Changes to a minibinder against a Chloroflexota zinc-finger protein

The target is a transcription factor zinc-finger domain-containing protein from Chloroflexota.

Target sequence: MTYIMNCPKCNFELTRKYYKGMFEAESCPNCRGMWLDFHELDKLEDLAFDDDGRKGSLIHFQTRTEFPCPHCGAKLDEFQYRLYDLKLDTCAENDHGFWLDAGEDERVMELMGKRAGDTQRKLNAEAEWKRVLKGMHGFFKK

Starting binder sequence: QIDFEEYYEEIKDMIRMVSKIKSLDELDEYYYVGYNAYNDGSEAEKKYKIALDYFFKLRLKKLLQ

A model of the two together, with the target as the first chain:
Amino acid sequence: MTYIMNCPKCNFELTRKYYKGMFEAESCPNCRGMWLDFHELDKLEDLAFDDDGRKGSLIHFQTRTEFPCPHCGAKLDEFQYRLYDLKLDTCAENDHGFWLDAGEDERVMELMGKRAGDTQRKLNAEAEWKRVLKGMHGFFKK
Amino acid sequence: QIDFEEYYEEIKDMIRMVSKIKSLDELDEYYYVGYNAYNDGSEAEKKYKIALDYFFKLRLKKLLQ
């Protein structure tokens, strides 16, 4: 018996589809949103930015929503995708995956494409943080 | 909750650094580097991450205006 997953936004049954010939993902035939696990989201990002260690922190500023996880029914959390002006949803309760509304897959690739190759920004950030943390010793002790 | 005004002298360099960030890409890089710069599992790390999230969220809101 196949386990049925429904779209969290419109409740249509999700269907397994090939994304750009690269990987399979769950897709809503009605609203065209996508349900991705962590590996599938990583593959989506890799289409635009193939450097593994430079993607940054994924999930920021989670807020619980009323939308159900397609896998377990727990309420999804809306979050800021890597601090960009893009919000996605995740199953924070059980880590089942991520929901992307239609077109947000293209936004993810666009944002990741901008990240490529800025070594100087990383070096500047590392230098500034070293100085900042040095001044914070009293904060850590109290 | 942490009273950041009480700790101003200890955190002013973080506040100053964050205030100079002009783009979302720069904000993300600085956040990522900072998030991983102090990662020892201690109570001090917890306090650090609270401060980090607070000031970076404020800057994010400003940049999105």
């Amino acid at each position: 018996m196949t386990y049925i997953m429904n779209c969290p936004k419109c409740n249509f049954e999700l269907t397994r589809k090939y994304y750009k010939g690269m990987f399979e993902a769950e897709s809503c035939p009605n609203c065209r949103g996508m349900w991705l696990d962590f590996h599938e989201l990583d593959k989506l990002e890799d289409l635009a930015f193939d450097d593994d260690g430079r993607k940054g922190s994924l999930i920021h500023f989670q807020t619980r929503t009323e939308f159900p996880c397609p896998h377990c029914g727990a309420k999804l959390d809306e979050f800021q995708y890597r601090l960009y002006d893009l919000k996605l949803d995740t199953c924070a309760e059980n880590d089942h995956g991520f929901w992307l509304d239609a077109g947000e897959d293209e936004r993810v690739m666009e944002l990741m494409g901008k990240r490529a190759g800025d070594t100087q920004r990383k070096l500047n950030a590392e230098a500034e943080w070293k100085r900042v943390l040095k001044g914070m010793h009293g904060f850590f002790k109290k | 909750q942490i009273d950041f005004e009480e700790y101003y002298e200890e955190i002013k360099d973080m506040i100053r650094m964050v205030s100079k960030i002009k783009s979302l890409d720069e904000l993300d890089e600085y956040y990522y580097v900072g998030y991983n710069a102090y990662n020892d599992g201690s109570e001090a790390e917890k306090k650090y991450k609270i401060a980090l999230d607070y000031f970076f969220k404020l800057r994010l809101k400003k940049l999105l205006q």

All structures and effects on binding described here are predicted by computation, and none is measured.

The first mutant is L60→F, in the binder's helix 3, where the leucine rests against target F61 and L83. The change is predicted to boost binding, and this becomes the working design. The phenylalanine keeps both partners and also reaches target Q80 and Y84, so the larger ring probably covers more of this mostly hydrophobic patch.

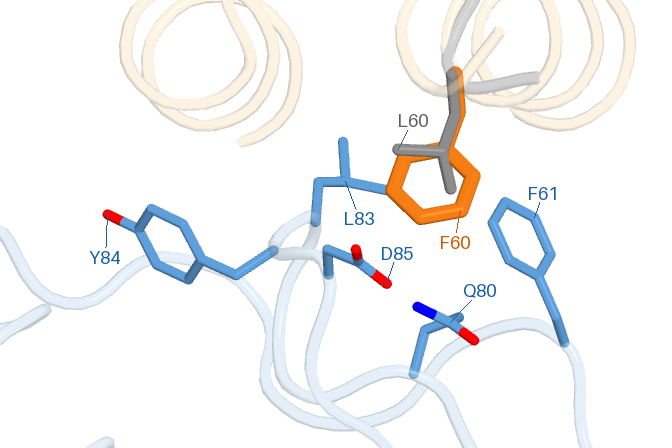
L60→F beside target F61, Q80, L83 and Y84, with the old side chain gray, the new one orange and target residues blue. Only one of the repeated predictions is pictured each time, with dashes for its possible hydrogen bonds; the text follows the consensus of the predictions, so the two can differ.

Next is M17→Y + F60→Y. M17, in helix 1, touches target E128, W129 and V132, while F60 covers the patch just described. The pair is expected to hurt and is dropped. Y17 loses target V132, and Y60 hydrogen-bonds to target Q80 but leaves L83 and Y84. Lost nonpolar contact at either site could be responsible.

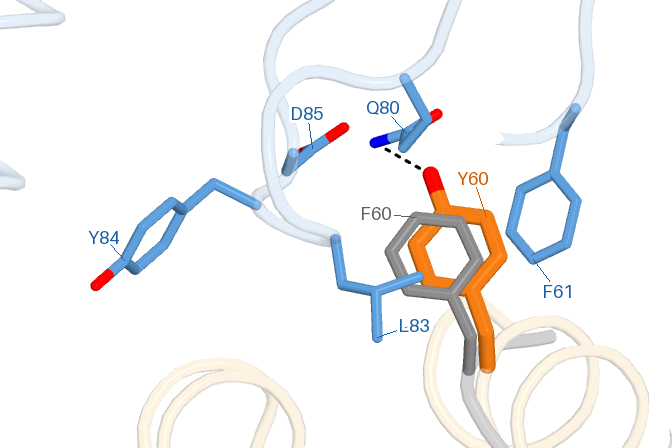
F60→Y with target F61, Q80, L83 and Y84.

D28→K + K47→F replaces two charged residues. D28, in helix 2, forms a salt bridge with target R115 and touches L83 and Y84. K47, in helix 3, lies against target F139 and hydrogen-bonds to its backbone. Binding is predicted to diminish sharply, so the working design stays. The mutant cannot be placed reliably on the target. Plausibly K28 repels target R115, and the phenylalanine side chain cannot donate the hydrogen bond, but the effects are not separated.

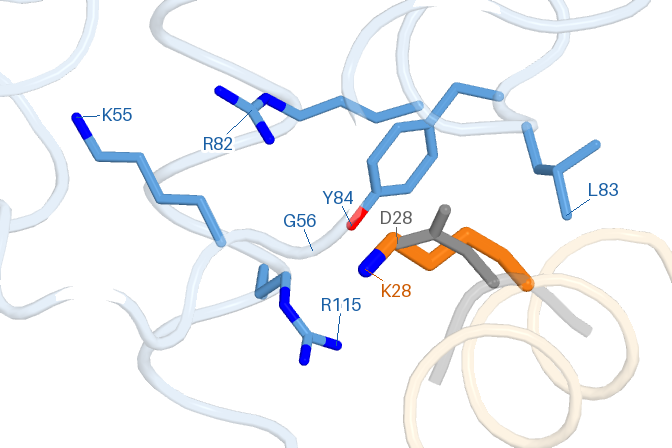
D28→K near target R82, L83, Y84 and R115.

G34→A + F60→E alters a helix 2 glycine that grazes target W129, along with the ring on target F61 and L83. This is expected to hurt badly, and neither change is kept. No dependable pose emerges. Burying a carboxylate in a hydrophobic patch is probably costly, though the added methyl at 34 may also interfere.

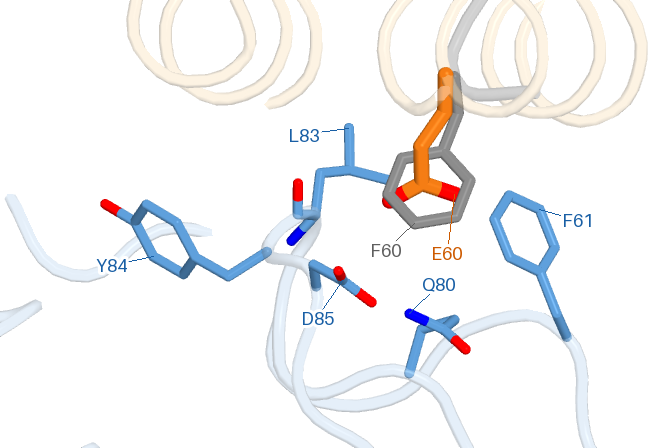
F60→E laid onto the earlier design's pose, with target F61, Q80, L83 and Y84.

In I2→L + E10→D, both old residues contact target F139: I2 from the N-terminal loop, and E10, which also meets target G138, from helix 1. Predicted binding is about the same, and the working design stands. L2 finds no lasting partner, D10 only brushes target G135 and M136, and binder A51 leaves target F139. These contacts may be dispensable.

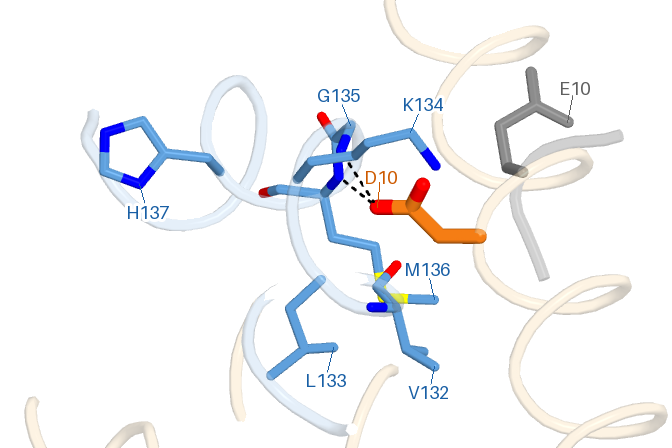
E10→D near target G135 and M136, with the old binder laid onto the new pose.

A37→Y enlarges a helix 2 residue that only just reaches target L133. It is expected to make little difference and is not carried forward. The tyrosine does settle against that leucine, which suggests that extra contact here is worth little.

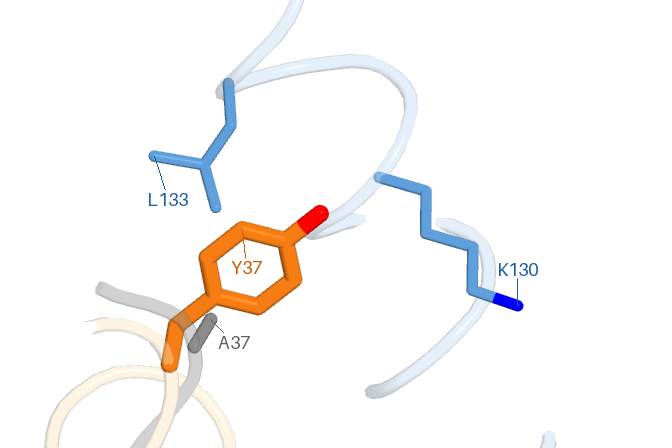
A37→Y with target K130 and L133.

D13→E lengthens a helix 1 acid that pairs with target R131 and touches V132. The prediction is essentially unchanged, so D13 stays. Glutamate keeps both interactions, and the salt bridge seems to tolerate either length.

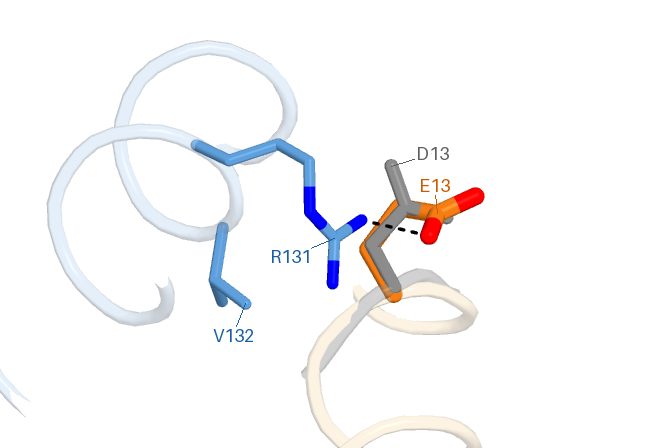
D13→E with target R131 and V132.

E10→D + F60→K shortens the acid beside target G138 and F139 and replaces the ring on target F61, Q80, L83 and Y84. The mutant is predicted to diminish binding greatly and is discarded. Its pose is too uncertain to read. Since E10→D was tolerated alongside I2→L, the likelier cause is a charge on the hydrophobic patch.

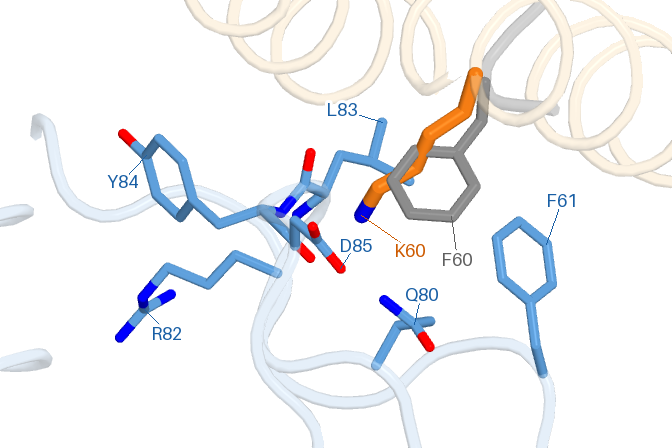
F60→K laid onto the earlier design's pose, with target F61, Q80, L83 and Y84.

Y48→F removes the hydroxyl from a helix 3 ring set among target W129, L133, M136 and F140. This is expected to help, and it joins the working design. The ring keeps the same neighbours. Elsewhere, binder Y35 gains target G56 and binder K61 gains target F61, while binder Y32 loses its hydrogen bond to the target's G53 backbone. The nonpolar surroundings probably favor a ring with no hydroxyl to strip of water.

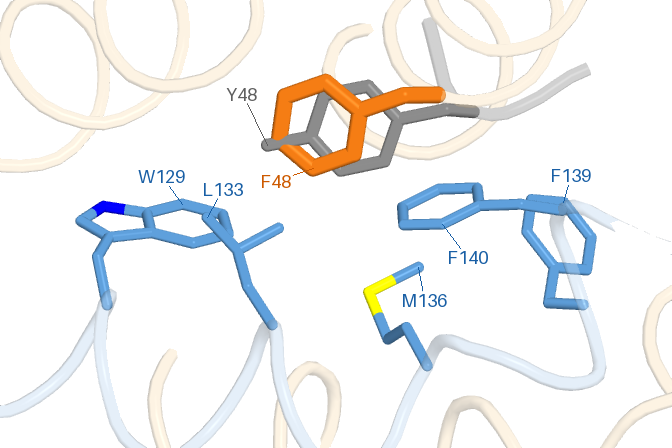
Y48→F among target W129, L133, M136 and F140.

D28→E extends the acid that bridges to target R115 and now hydrogen-bonds to target Y84. The change is predicted to diminish binding and is set aside. E28 keeps the salt bridge and touches target L83 and Y84, but the hydrogen bond goes, as do contacts made by binder L27, Y35 and K61. The extra length may unsettle the fit in this background.

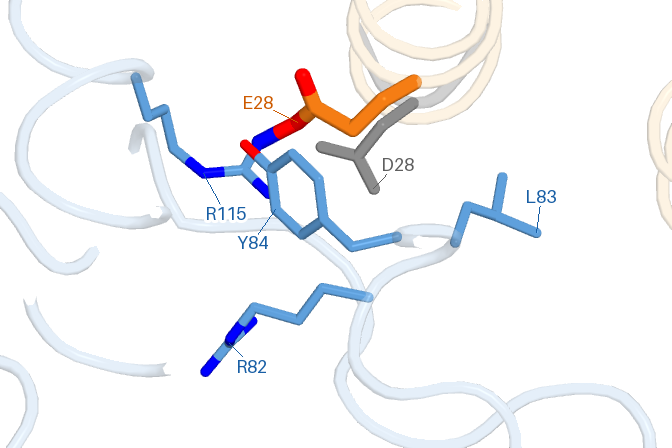
D28→E with target R82, L83, Y84 and R115.

K47→Q swaps out the lysine that lies along target F139 and hydrogen-bonds to the backbone of F139 and K142. It is expected to hurt, so K47 remains. Glutamine holds no stable contact with the target, and binder I2, E10 and I11 lose contacts at target G138 or F139. The long, charged lysine seems to pin the target's C-terminal end where these residues can reach it.

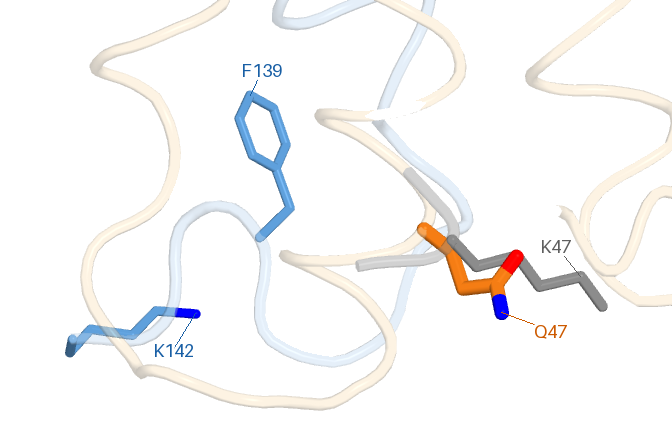
K47→Q with target F139 and K142.

D28→E + A44→N revisits the acid at target Y84 and R115 and also changes a helix 3 alanine that touches target F140. Together they are predicted to boost binding, and both enter the working design. E28 keeps the salt bridge, N44 stays against target F140, and binder Y31 gains hydrogen bonds to target S57. Because D28→E alone was unfavorable, N44 appears to make the difference in this pairing, although its own contacts do not explain why.

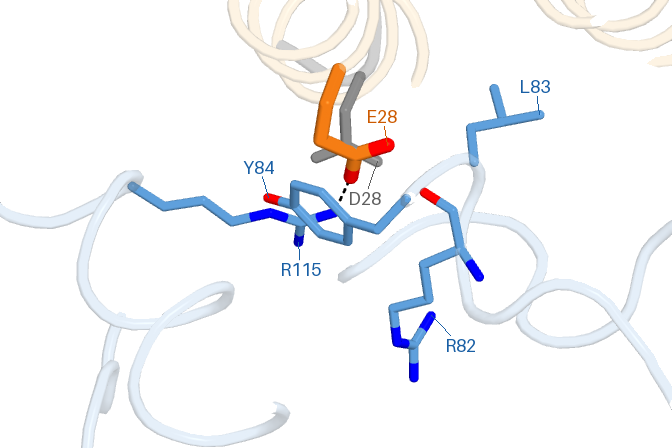
D28→E, from the paired mutant, with target R82, L83, Y84 and R115.

Y38→K + K57→E changes a loop tyrosine lying against target L133 and F140 and a helix 3 lysine next to target H60 and F61. The pair is expected to help and is carried forward. K38 retains only target F140, while E57 keeps both neighbours and adds a hydrogen bond to target H60. Binder L27 regains target L83 and binder E28 reaches target R82, though binder Y31 loses its hydrogen bonds to target S57. The bond to histidine may contribute, but neither change is tested alone.

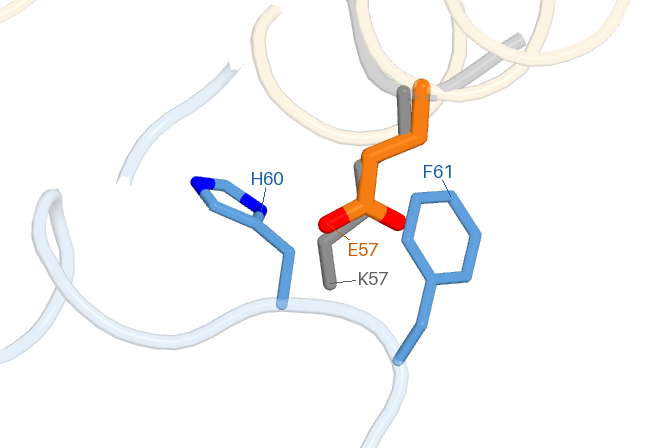
K57→E with target H60 and F61.

Y7→D + F60→L replaces a helix 1 ring touching target F139 and K142 and returns leucine to the patch around target F61. Binding is predicted to diminish, and the working design holds. D7 keeps target F139 and forms a salt bridge with K142, but L60 falls short of target Q80 and Y84. That loss fits the earlier comparison of leucine and phenylalanine, leaving the effect of D7 unclear.

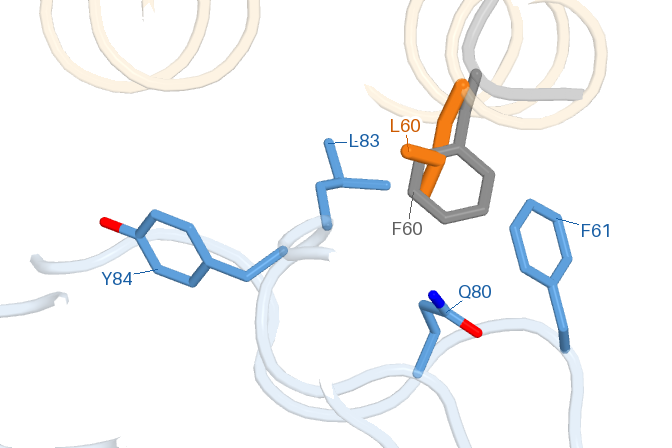
F60→L with target F61, Q80, L83 and Y84.

L27→Y puts a ring where a helix 2 leucine meets target L83. It is expected to hurt a great deal and is not kept. Y27 still touches that residue, but binder E28 loses target R82 and its hydrogen bond to the L83 backbone, and binder E26 leaves target R121. New interactions, including a salt bridge from binder E28 to target K114, apparently do not compensate. The bulkier side chain may displace this end of the helix.

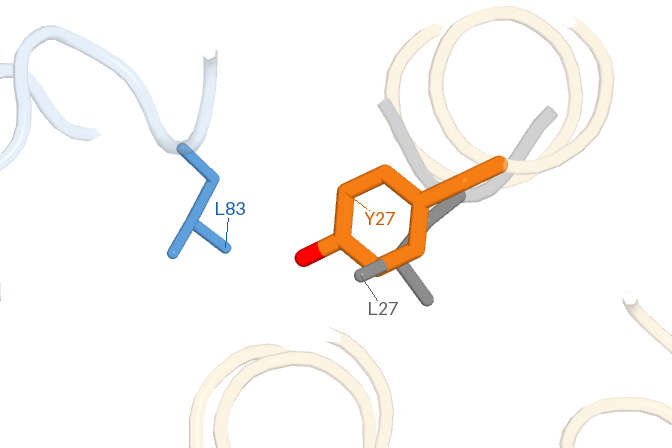
L27→Y with target L83.

G34→V adds a branched side chain at the glycine that skims target W129. Predicted binding falls steeply, so glycine stays. Valine contacts the tryptophan, as binder V18 and I21 now do, but the pose shifts and binder I2, E10 and I11 lose contacts at target G138 or F139. The original arrangement probably has no room for valine.

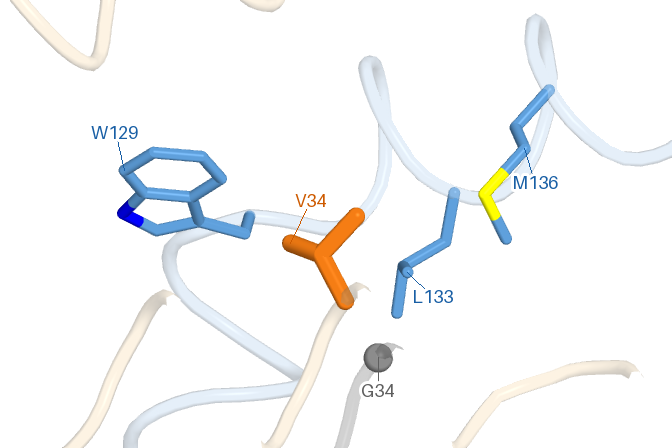
G34→V with target W129, L133 and M136.

F56→I + E57→T changes neighbours in helix 3. F56 spans target L83 and W129, and E57 hydrogen-bonds to target H60 and touches F61. This mutant is expected to hurt severely and is dropped. I56 retains only target L83, and T57 only target F61. Both side chains may be too short, and their shares of the loss are unknown.

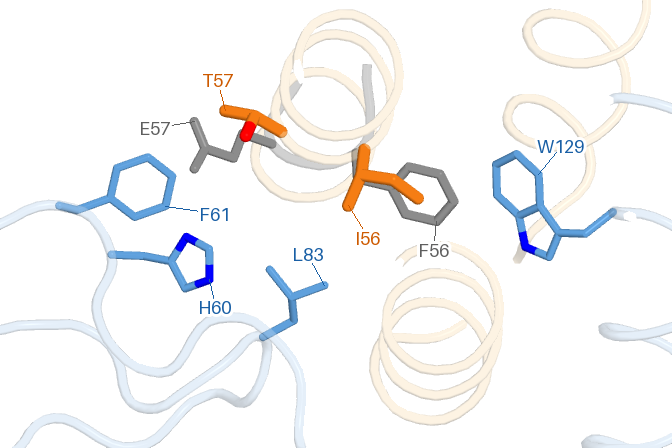
F56→I + E57→T with target H60, F61, L83 and W129.

V33→L + K47→V alters a helix 2 valine nestled against target A125, E126 and W129, plus the lysine bonded to the backbone of target F139 and K142. The changes are predicted to diminish binding strongly, and neither is adopted. L33 loses target W129, V47 touches target F139 without the hydrogen bonds, and binder D13 loses its salt bridge to target R131. The missing lysine probably matters, as it did with glutamine, and L33 may add to the cost.

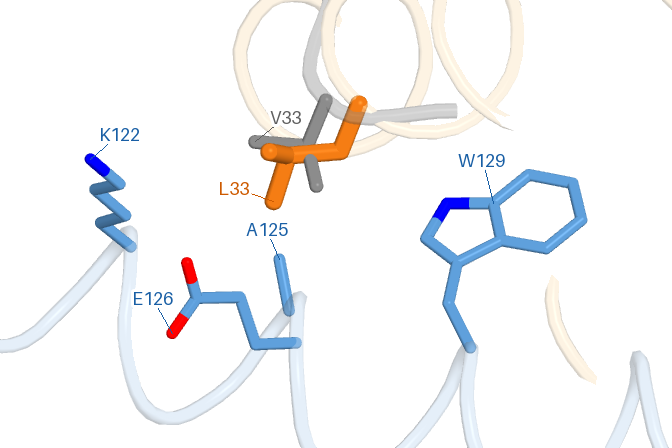
V33→L with target K122, A125, E126 and W129.

The best design overall is the working design carrying D28→E + Y38→K + A44→N + Y48→F + K57→E + L60→F. It is predicted to bind far better than the starting binder, with a confidently modelled interface.

Final binder sequence: QIDFEEYYEEIKDMIRMVSKIKSLDELEEYYYVGYNAKNDGSENEKKFKIALDYFFELRFKKLLQ

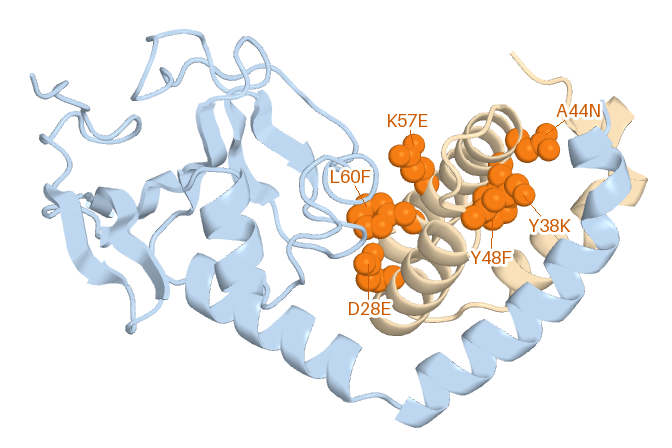
The whole final complex, with the target pale blue, the binder pale orange and side chains that differ from the start as orange spheres.

The predictions favor a binder that covers two hydrophobic areas of this target with phenylalanine. Binder F48 sits among target W129, L133, M136 and F140, where it does better than tyrosine. Binder F60 covers target F61, Q80, L83 and Y84, where it does better than leucine. Binder F56 links the two areas, and binder M14, M17, V33 and L52 help surround target W129.

Around this core, the favored design has a lysine at 47 to hold the backbone of target F139 and K142, an acid at 28 for target R115, and an acid of either length at 13 for target R131. Glutamate at 28 is favored only in company with N44, and E57, which hydrogen-bonds to target H60, is supported as a pair with K38.

The predictions argue against tyrosine at binder position 27, valine in place of G34, and giving up K47. With less certainty, because those changes came in pairs, they also disfavor a charge at 60, a positive residue at 28, and shorter side chains at 56 and 57. Added contact is not enough in itself: it brings no expected gain at 37, and at 34 it comes at the expense of the surrounding fit.